Side-chain edits in a minibinder directed at a penicillinase repressor

The target was the penicillinase repressor from Planctomycetota.

Target sequence: MRSDLSRRERQIMEVIYQLGEPTANEIVAAMPDPLANATVRTQLRTLESKGVVKHRREGKQFVYFPAVPRKNAAVKAFRKVLEIFFGGSVEDALATHLADPKTKLSDDQVKRLRQLLKEHQTRGGK

Starting sequence of the 64-residue minibinder: MTSLEKFKKAFEKFKKTKDPNDFSRAVFYLLMALEDYKHGHDHGHDREEIIIYALRFIEFVLKQ

Predicted structure:
């Protein structure tokens, strides 16, 4: 999922999530600021081309609903969190997460993490 | 409700339902919370809470 939605695209997406599967006319009516119907339809086409929204026919009109983002969207969100909060430091992010009392790592997860770090060491060793 | 509060609600629902629409909603509100933070909106204790909940969400999704 792309993180660079325009202000109007954000507003339209929030309206879609609030209304469920609205028609374009229902989106226009629910917009927080006045926006022409043609402008909403142009923005919806843009959101569809970005893979953020889909439509289907219901009766004589299209209804719009969010596209399901791929799992790589979570990786992109993680990279943004690293950039914004941790200066790109995976160590600092991990330390923060492990300090959270609700974080529970199984023995298998700990073993896998140790293996990943060991593999990285051999790659980055000089 | 703030973007962060909407994110937390969407994340809790996604944990229960595993519904792709709830995942999509959670991702959307997380990104909005990050944008709101970047643009200098009120950051009282929201910074720490954004960090904690974002990391929990990312771990949950990547484990699925």
């Amino acid at each position: 999922m792309r993180s660079d939605l325009s202000r109007r695209e954000r507003q339209i997406m929030e309206v879609i999530y609030q209304l469920g599967e609205p028609t374009a006319n229902e989106i226009v009516a629910a917009m927080p600021d006045p926006l022409a119907n043609a402008t909403v339809r142009t923005q919806l086409r843009t959101l569809e081309s970005k893979g953020v929204v889909k439509h289907r026919r219901e009766g004589k009109q299209f209804v719009y609903f969010p596209a399901v983002p791929r799992k790589n969207a979570a990786v992109k969100a993680f990279r943004k969190v690293l950039e914004i909060f941790f200066g790109g430091s995976v160590e600092d992010a991990l330390a923060t997460h492990l300090a959270d009392p609700k974080t529970k790592l199984s023995d298998d997860q700990v073993k896998r993490l140790r293996q990943l770090l060991k593999e990285h060491q051999t790659r980055g060793g000089k | 409700m703030t973007s962060l509060e909407k994110f937390k609600k969407a994340f809790e629902k996604f944990k229960k339902t595993k519904d792709p629409n709830d995942f999509s909603r959670a991702v959307f509100y997380l990104l909005m919370a990050l944008e709101d933070y970047k643009h200098g909106h009120d950051h009282g204790h929201d910074r720490e809470e954004i960090i904690i909940y974002a990391l929990r969400f990312i771990e949950f999704v990547l484990k699925q």

All structures and changes in binding described here were predicted, and none was measured.

The first variant carried F28D/L55S. In the binder's second helix, Phe28 had rested against target Leu5, Met13, Glu14 and Tyr17, while Leu55 in the third had met target Phe86, Thr96 and His97. After these edits, the binder showed a large loss in predicted affinity relative to the parent sequence, meaning the best design so far. No reliable complex emerged, probably because hydrophobic packing had been removed, although the two edits could not be judged separately.

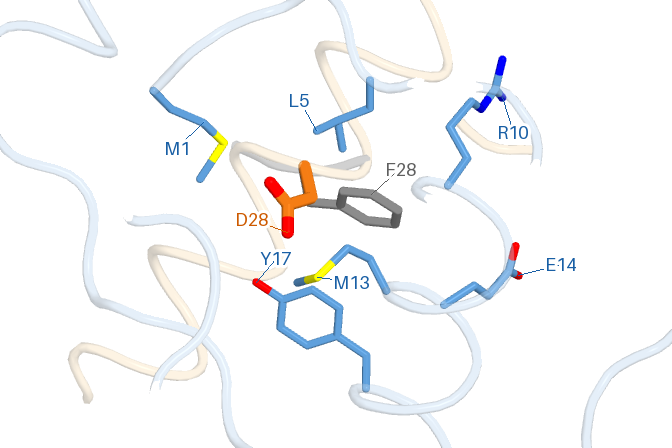
F28D laid onto the parent pose, with the old side chain in gray, the new in orange, and target residues including Met13, Glu14 and Tyr17 in blue. Throughout, dashed lines are the polar contacts of just the one model drawn; the discussion ignores those that don't recur across predictions.

R25Q changed a second-helix arginine that lay against target Tyr17. I read the prediction as a loss for binding, and the edit was dropped. Gln25 still lay against the same tyrosine, so the contacts did not explain the difference.

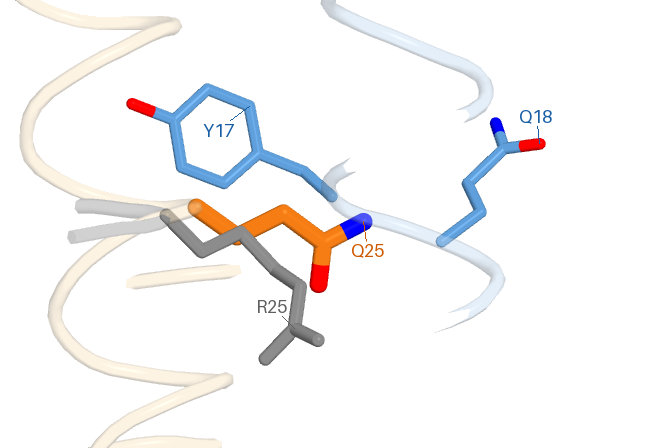
R25Q beside target Tyr17 and Gln18.

E35F replaced a second-helix glutamate that sat near the like charge of target Asp4. The model suggested that this left affinity far lower than before, and Glu35 was retained. The variant could not be placed with confidence. Any relief of repulsion may have been outweighed by the cost of a bulky ring in polar surroundings.

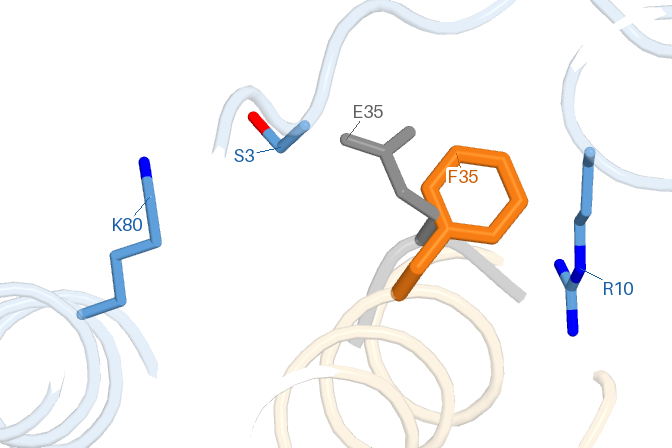
E35F with target Ser3, Arg10 and Lys80.

F28M/E59Y altered both the binder's ring beside target Met13 and Tyr17 and a third-helix glutamate hydrogen-bonded to target His97. With these edits, computed affinity fell far below that of the parent sequence, and neither was kept. No dependable binding mode was found. Methionine may have been a poor substitute for a flat ring, but either edit could have been responsible.

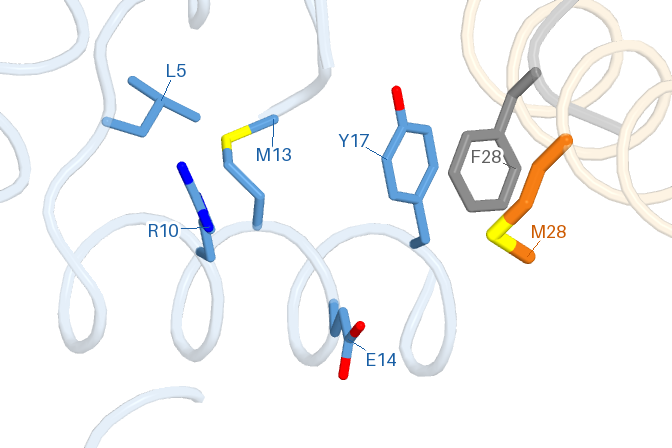
F28M among target Leu5, Arg10, Met13, Glu14 and Tyr17.

E59F changed only the binder glutamate that bonded to target His97. In my reading, this was a predicted gain for binding, and the variant became the parent sequence. Phe59 gave up the hydrogen bond but stayed against the histidine, which suggested that nonpolar packing was worth more at this site than the polar interaction.

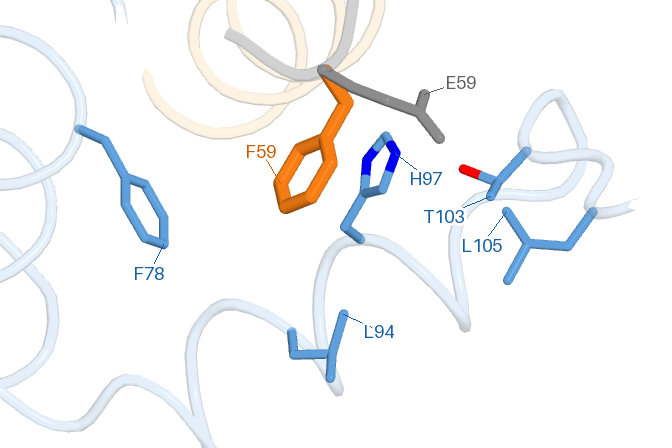
E59F with target Phe78, Leu94, His97 and Leu105.

R25K/L62F combined an edit at the arginine beside target Tyr17 with one at a third-helix leucine that only grazed target Val75. The model placed affinity higher than before, and both edits were carried forward. Lys25 kept the tyrosine contact, while Phe62 settled against target Ala74, Val75 and Phe78. Better coverage of this hydrophobic patch was a plausible cause, although neither edit was tested alone.

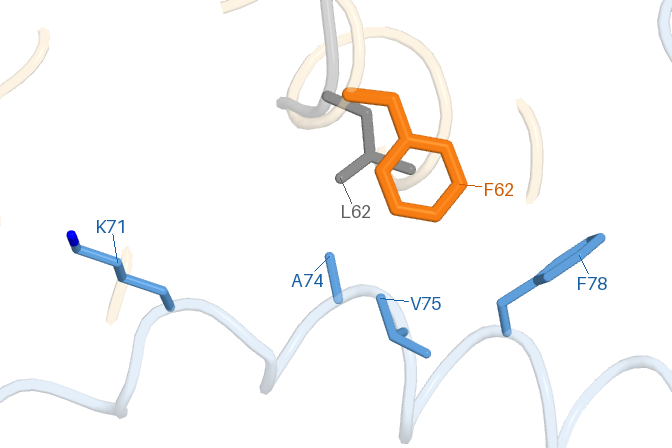
L62F with target Lys71, Ala74, Val75 and Phe78.

I51A shortened a third-helix side chain that touched target Phe85 and Phe86. Afterwards, the binder showed predicted parity in affinity with the parent sequence, which was retained. Ala51 still reached both rings, binder Arg47 gained a hydrogen bond to the backbone of target Phe85, and binder Leu55 and Ile58 picked up target Ala93 and Val81, respectively. These adjustments may have offset the lost bulk.

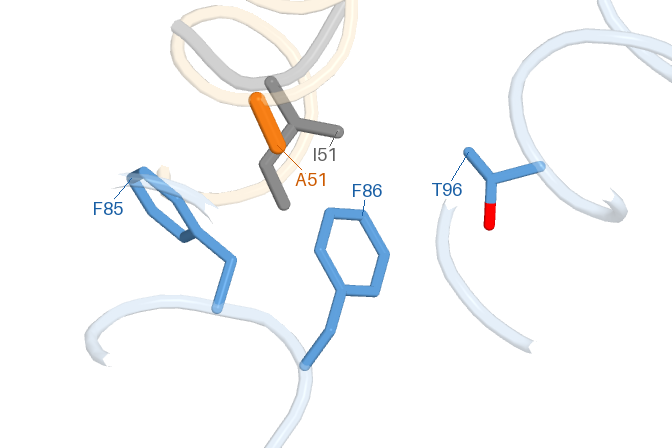
I51A with target Phe85, Phe86 and Thr96.

I52R introduced a positive charge where a third-helix isoleucine had brushed target Asp100. I took the prediction to be neutral for binding, and the edit was not adopted. Arg52 leaned on the aspartate without forming a salt bridge, perhaps explaining why the opposite charges brought no benefit.

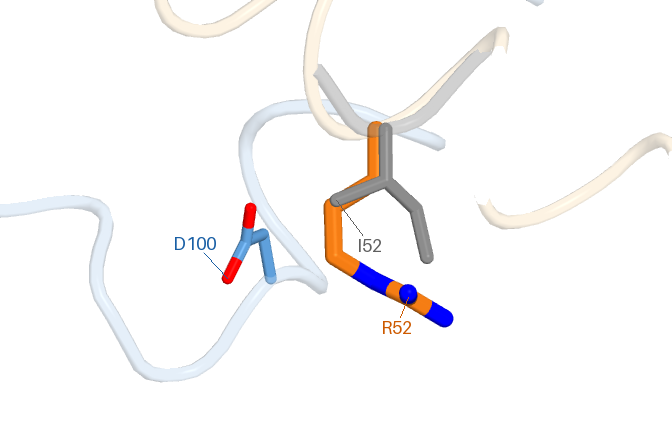
I52R beside target Asp100.

N21F replaced a second-helix asparagine that made only glancing contact with target Tyr17. According to the model, affinity was higher than before, and the edit entered the parent sequence. Phe21 lay across target Tyr17, Gly20 and Pro66, apparently covering surface that the small polar side chain had left unused.

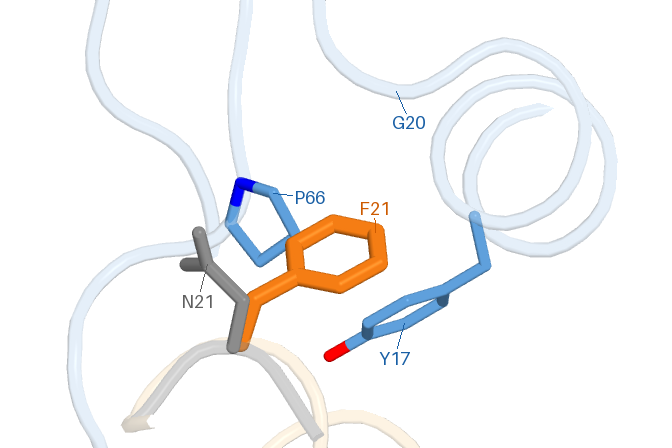
N21F with target Tyr17, Gly20 and Pro66.

K6S changed a first-helix lysine that formed a salt bridge with target Glu14. After the edit, predicted affinity matched that of the parent sequence, and Lys6 stayed. Ser6 had no lasting contact with the target, and binder Lys63 lost its hydrogen bond to the backbone of target Lys104. Both polar links seemed dispensable, possibly because water competed well for these groups.

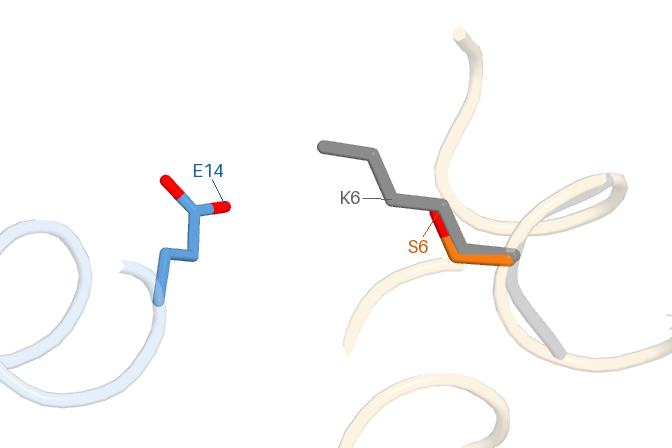
K6S with target Glu14.

L34F/I58L edited two helices at once. Binder Leu34 had nestled against target Val81, Ile84 and Phe85, and binder Ile58 against target Ala77 and Phe78. I interpreted the prediction as a loss for binding, and the pair was set aside. The binder shifted, bringing Phe34 against target Lys80, Val81 and Ile84, and Leu58 against target Ala74, Val75, Phe78 and Leu116. Despite some new contacts elsewhere, binder Leu55 left target Phe86 and Thr96, and the Lys6 salt bridge broke. Since both edits preserved hydrophobicity, shape was the likelier problem.

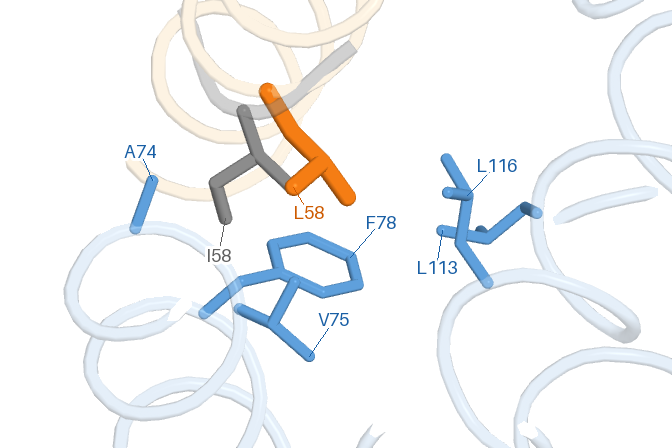
I58L, with the old binder laid onto the new pose, near target Ala74, Val75, Phe78 and Leu116.

F59Y added a hydroxyl to the binder ring that sat among target Phe78, Leu94 and His97. The model indicated that affinity was far lower than before, so Phe59 was kept. Tyr59 exchanged those contacts for a hydrogen bond to target Gln109, and binder Ile58 lost target Ala77. The hydroxyl probably could not be accommodated where the ring had packed. Tyrosine here might also have contributed to the earlier F28M/E59Y result.

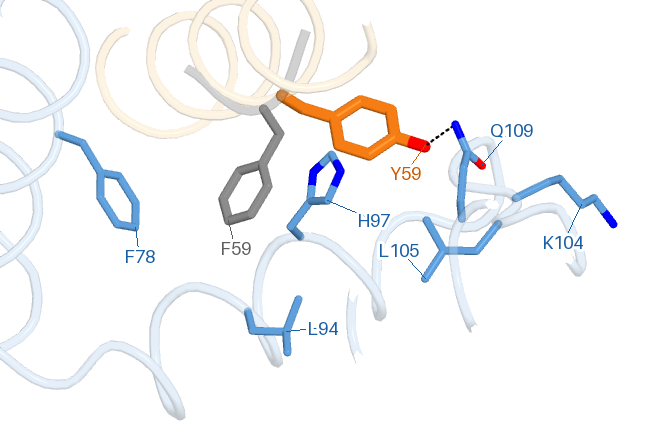
F59Y with target Phe78, Leu94, His97 and Gln109.

S24I/R47F replaced a second-helix serine, which hydrogen-bonded to target Tyr17 and touched Pro69, and a third-helix arginine lying on target Phe85. The edited binder showed a large drop in modelled affinity, and the parent sequence stood. No convincing arrangement of the complex was obtained. Isoleucine lacks the serine hydroxyl and may have crowded a close approach, but the part played by R47F remained unknown.

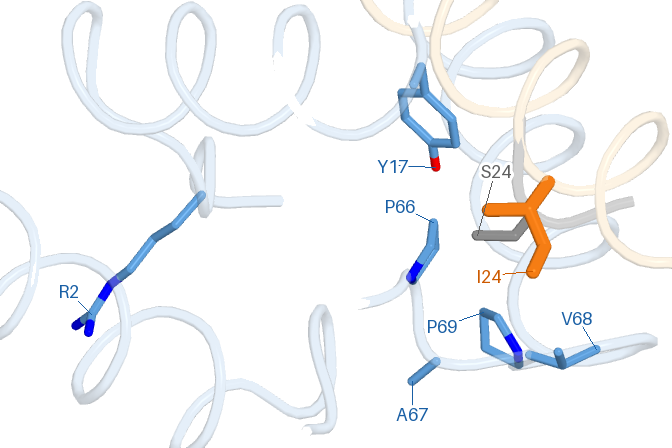
S24I with target Tyr17, Pro66, Ala67, Val68 and Pro69.

R56D reversed the charge of a third-helix arginine that formed a salt bridge with target Asp100 and lay alongside target Lys102. As I saw it, the prediction was a loss for binding, and the edit was discarded. Asp56 only skimmed target His97, while binder Leu55, Ile58 and Phe59 each lost some packing. A short acidic side chain could not pair with Asp100, and the disturbance appeared to spread along the helix.

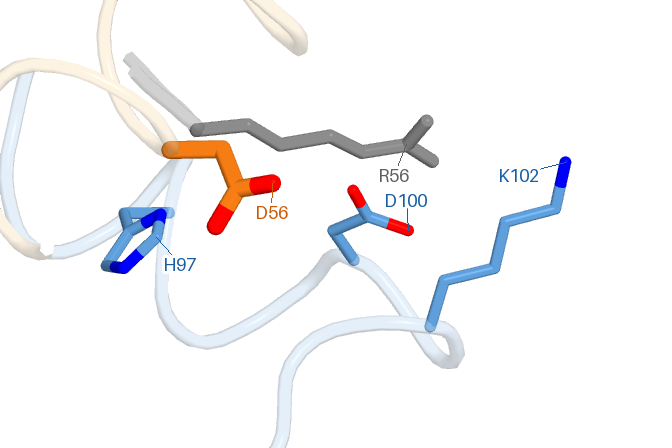
R56D with target His97, Asp100 and Lys102.

F62Y placed a hydroxyl on the binder ring covering target Ala74, Val75 and Phe78. The model suggested lower affinity than before, and Phe62 remained. Tyr62 left that patch and scarcely reached target Arg112, while binder Phe59 lost target Phe78. As at position 59, a nonpolar site seemed to disfavor a ring with a polar tip.

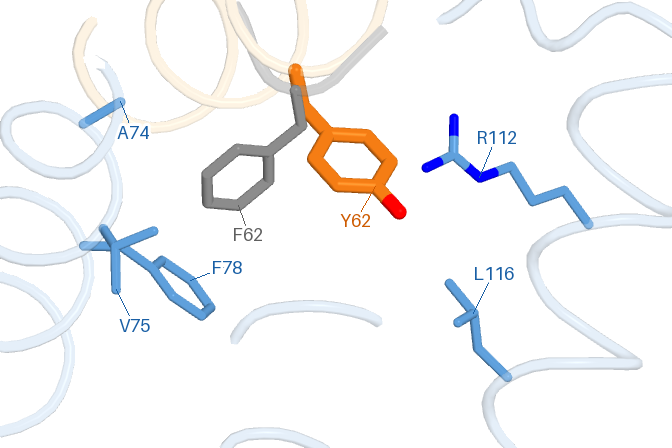
F62Y with target Ala74, Val75, Phe78 and Arg112.

K15R exchanged basic residues at a first-helix position with no persistent target contact. After this edit, computed affinity was level with that of the parent sequence, which was left unchanged. Arg15 also made no lasting contact, consistent with a position outside the interface, and a new contact between binder Leu31 and target Arg2 brought no evident advantage.

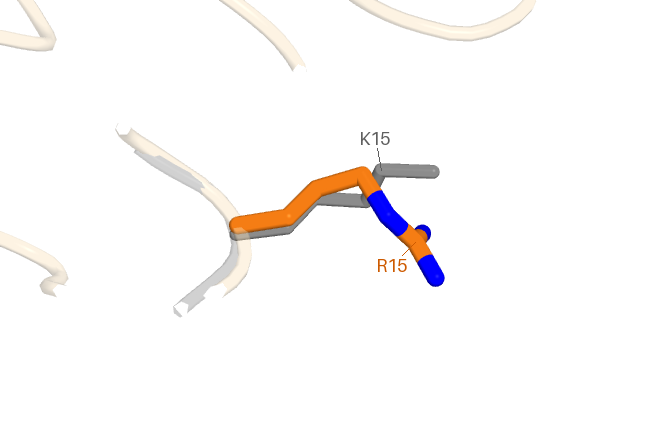
K15R, with no target residue near enough to be drawn.

K25A trimmed the binder lysine that rested on target Tyr17. I regarded the predicted effect as a non-event for binding, and Lys25 was retained. Ala25 still touched the tyrosine, and binder Tyr29 now did too. A long, positive side chain therefore seemed unnecessary, at least with Phe21 present, and the earlier result with glutamine remained unexplained.

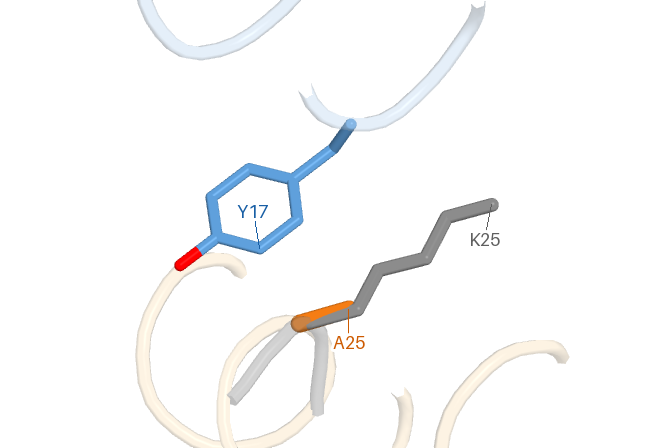
K25A beside target Tyr17.

Y29R replaced a second-helix tyrosine that lay against target Glu14. In the model, this left affinity lower than before, and the edit was not taken up. Arg29 did form a salt bridge with Glu14, so the contacts alone did not account for the loss. The ion pair may have failed to repay the cost of shedding water and giving up the ring.

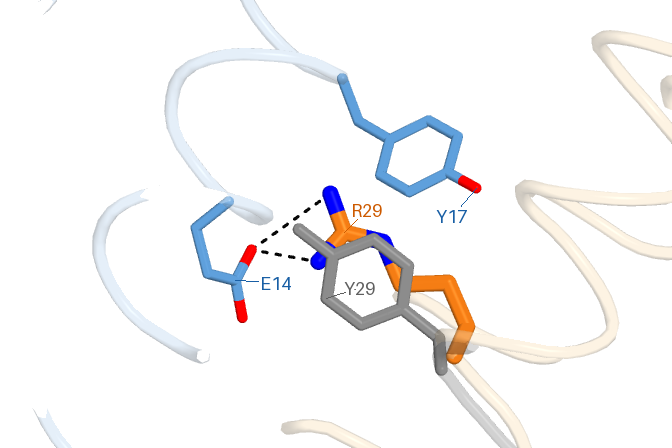
Y29R with target Glu14 and Tyr17.

The best design overall carried N21F/R25K/E59F/L62F. It was predicted to bind far better than the starting design, and its interface was modelled with confidence.

Final sequence: MTSLEKFKKAFEKFKKTKDPFDFSKAVFYLLMALEDYKHGHDHGHDREEIIIYALRFIFFVFKQ

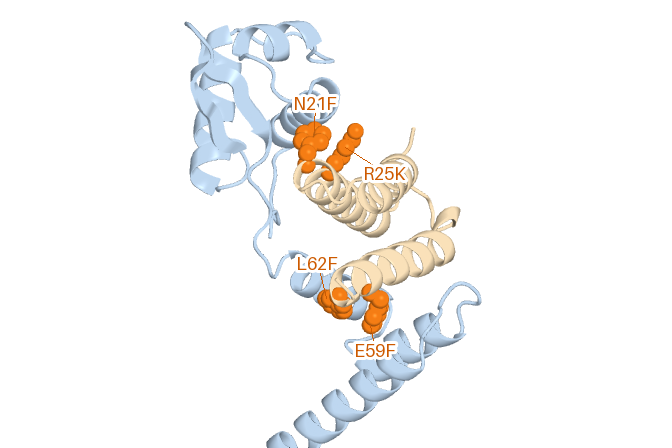
The whole final complex, with the target in pale blue, the binder in pale orange and the side chains that differ from the start as orange spheres.

Taken together, the predictions favored a binder whose second and third helices presented well-fitted nonpolar side chains. Phenylalanine suited position 21, against target Tyr17 and Pro66, position 59, against target Phe78, Leu94 and His97, and position 62, against target Ala74, Val75 and Phe78. The predictions also favored keeping binder Arg56 opposite target Asp100, along with binder Tyr29 and Glu35. Evidence for the binder's small, hydrogen-bonding Ser24, its Arg47 and its hydrophobic Phe28, Leu34, Leu55 and Ile58 was less direct, since these were edited only in pairs. Binder positions 6, 15, 51 and 52 tolerated the edits tried, and position 25 accepted lysine or alanine.

The changes to avoid, on these predictions, were tyrosine at 59 or 62, an acid at 56, phenylalanine at 35, glutamine at 25 and arginine at 29. A new hydrogen bond or salt bridge was not enough to raise expected affinity when it came at the expense of a well-placed aromatic ring.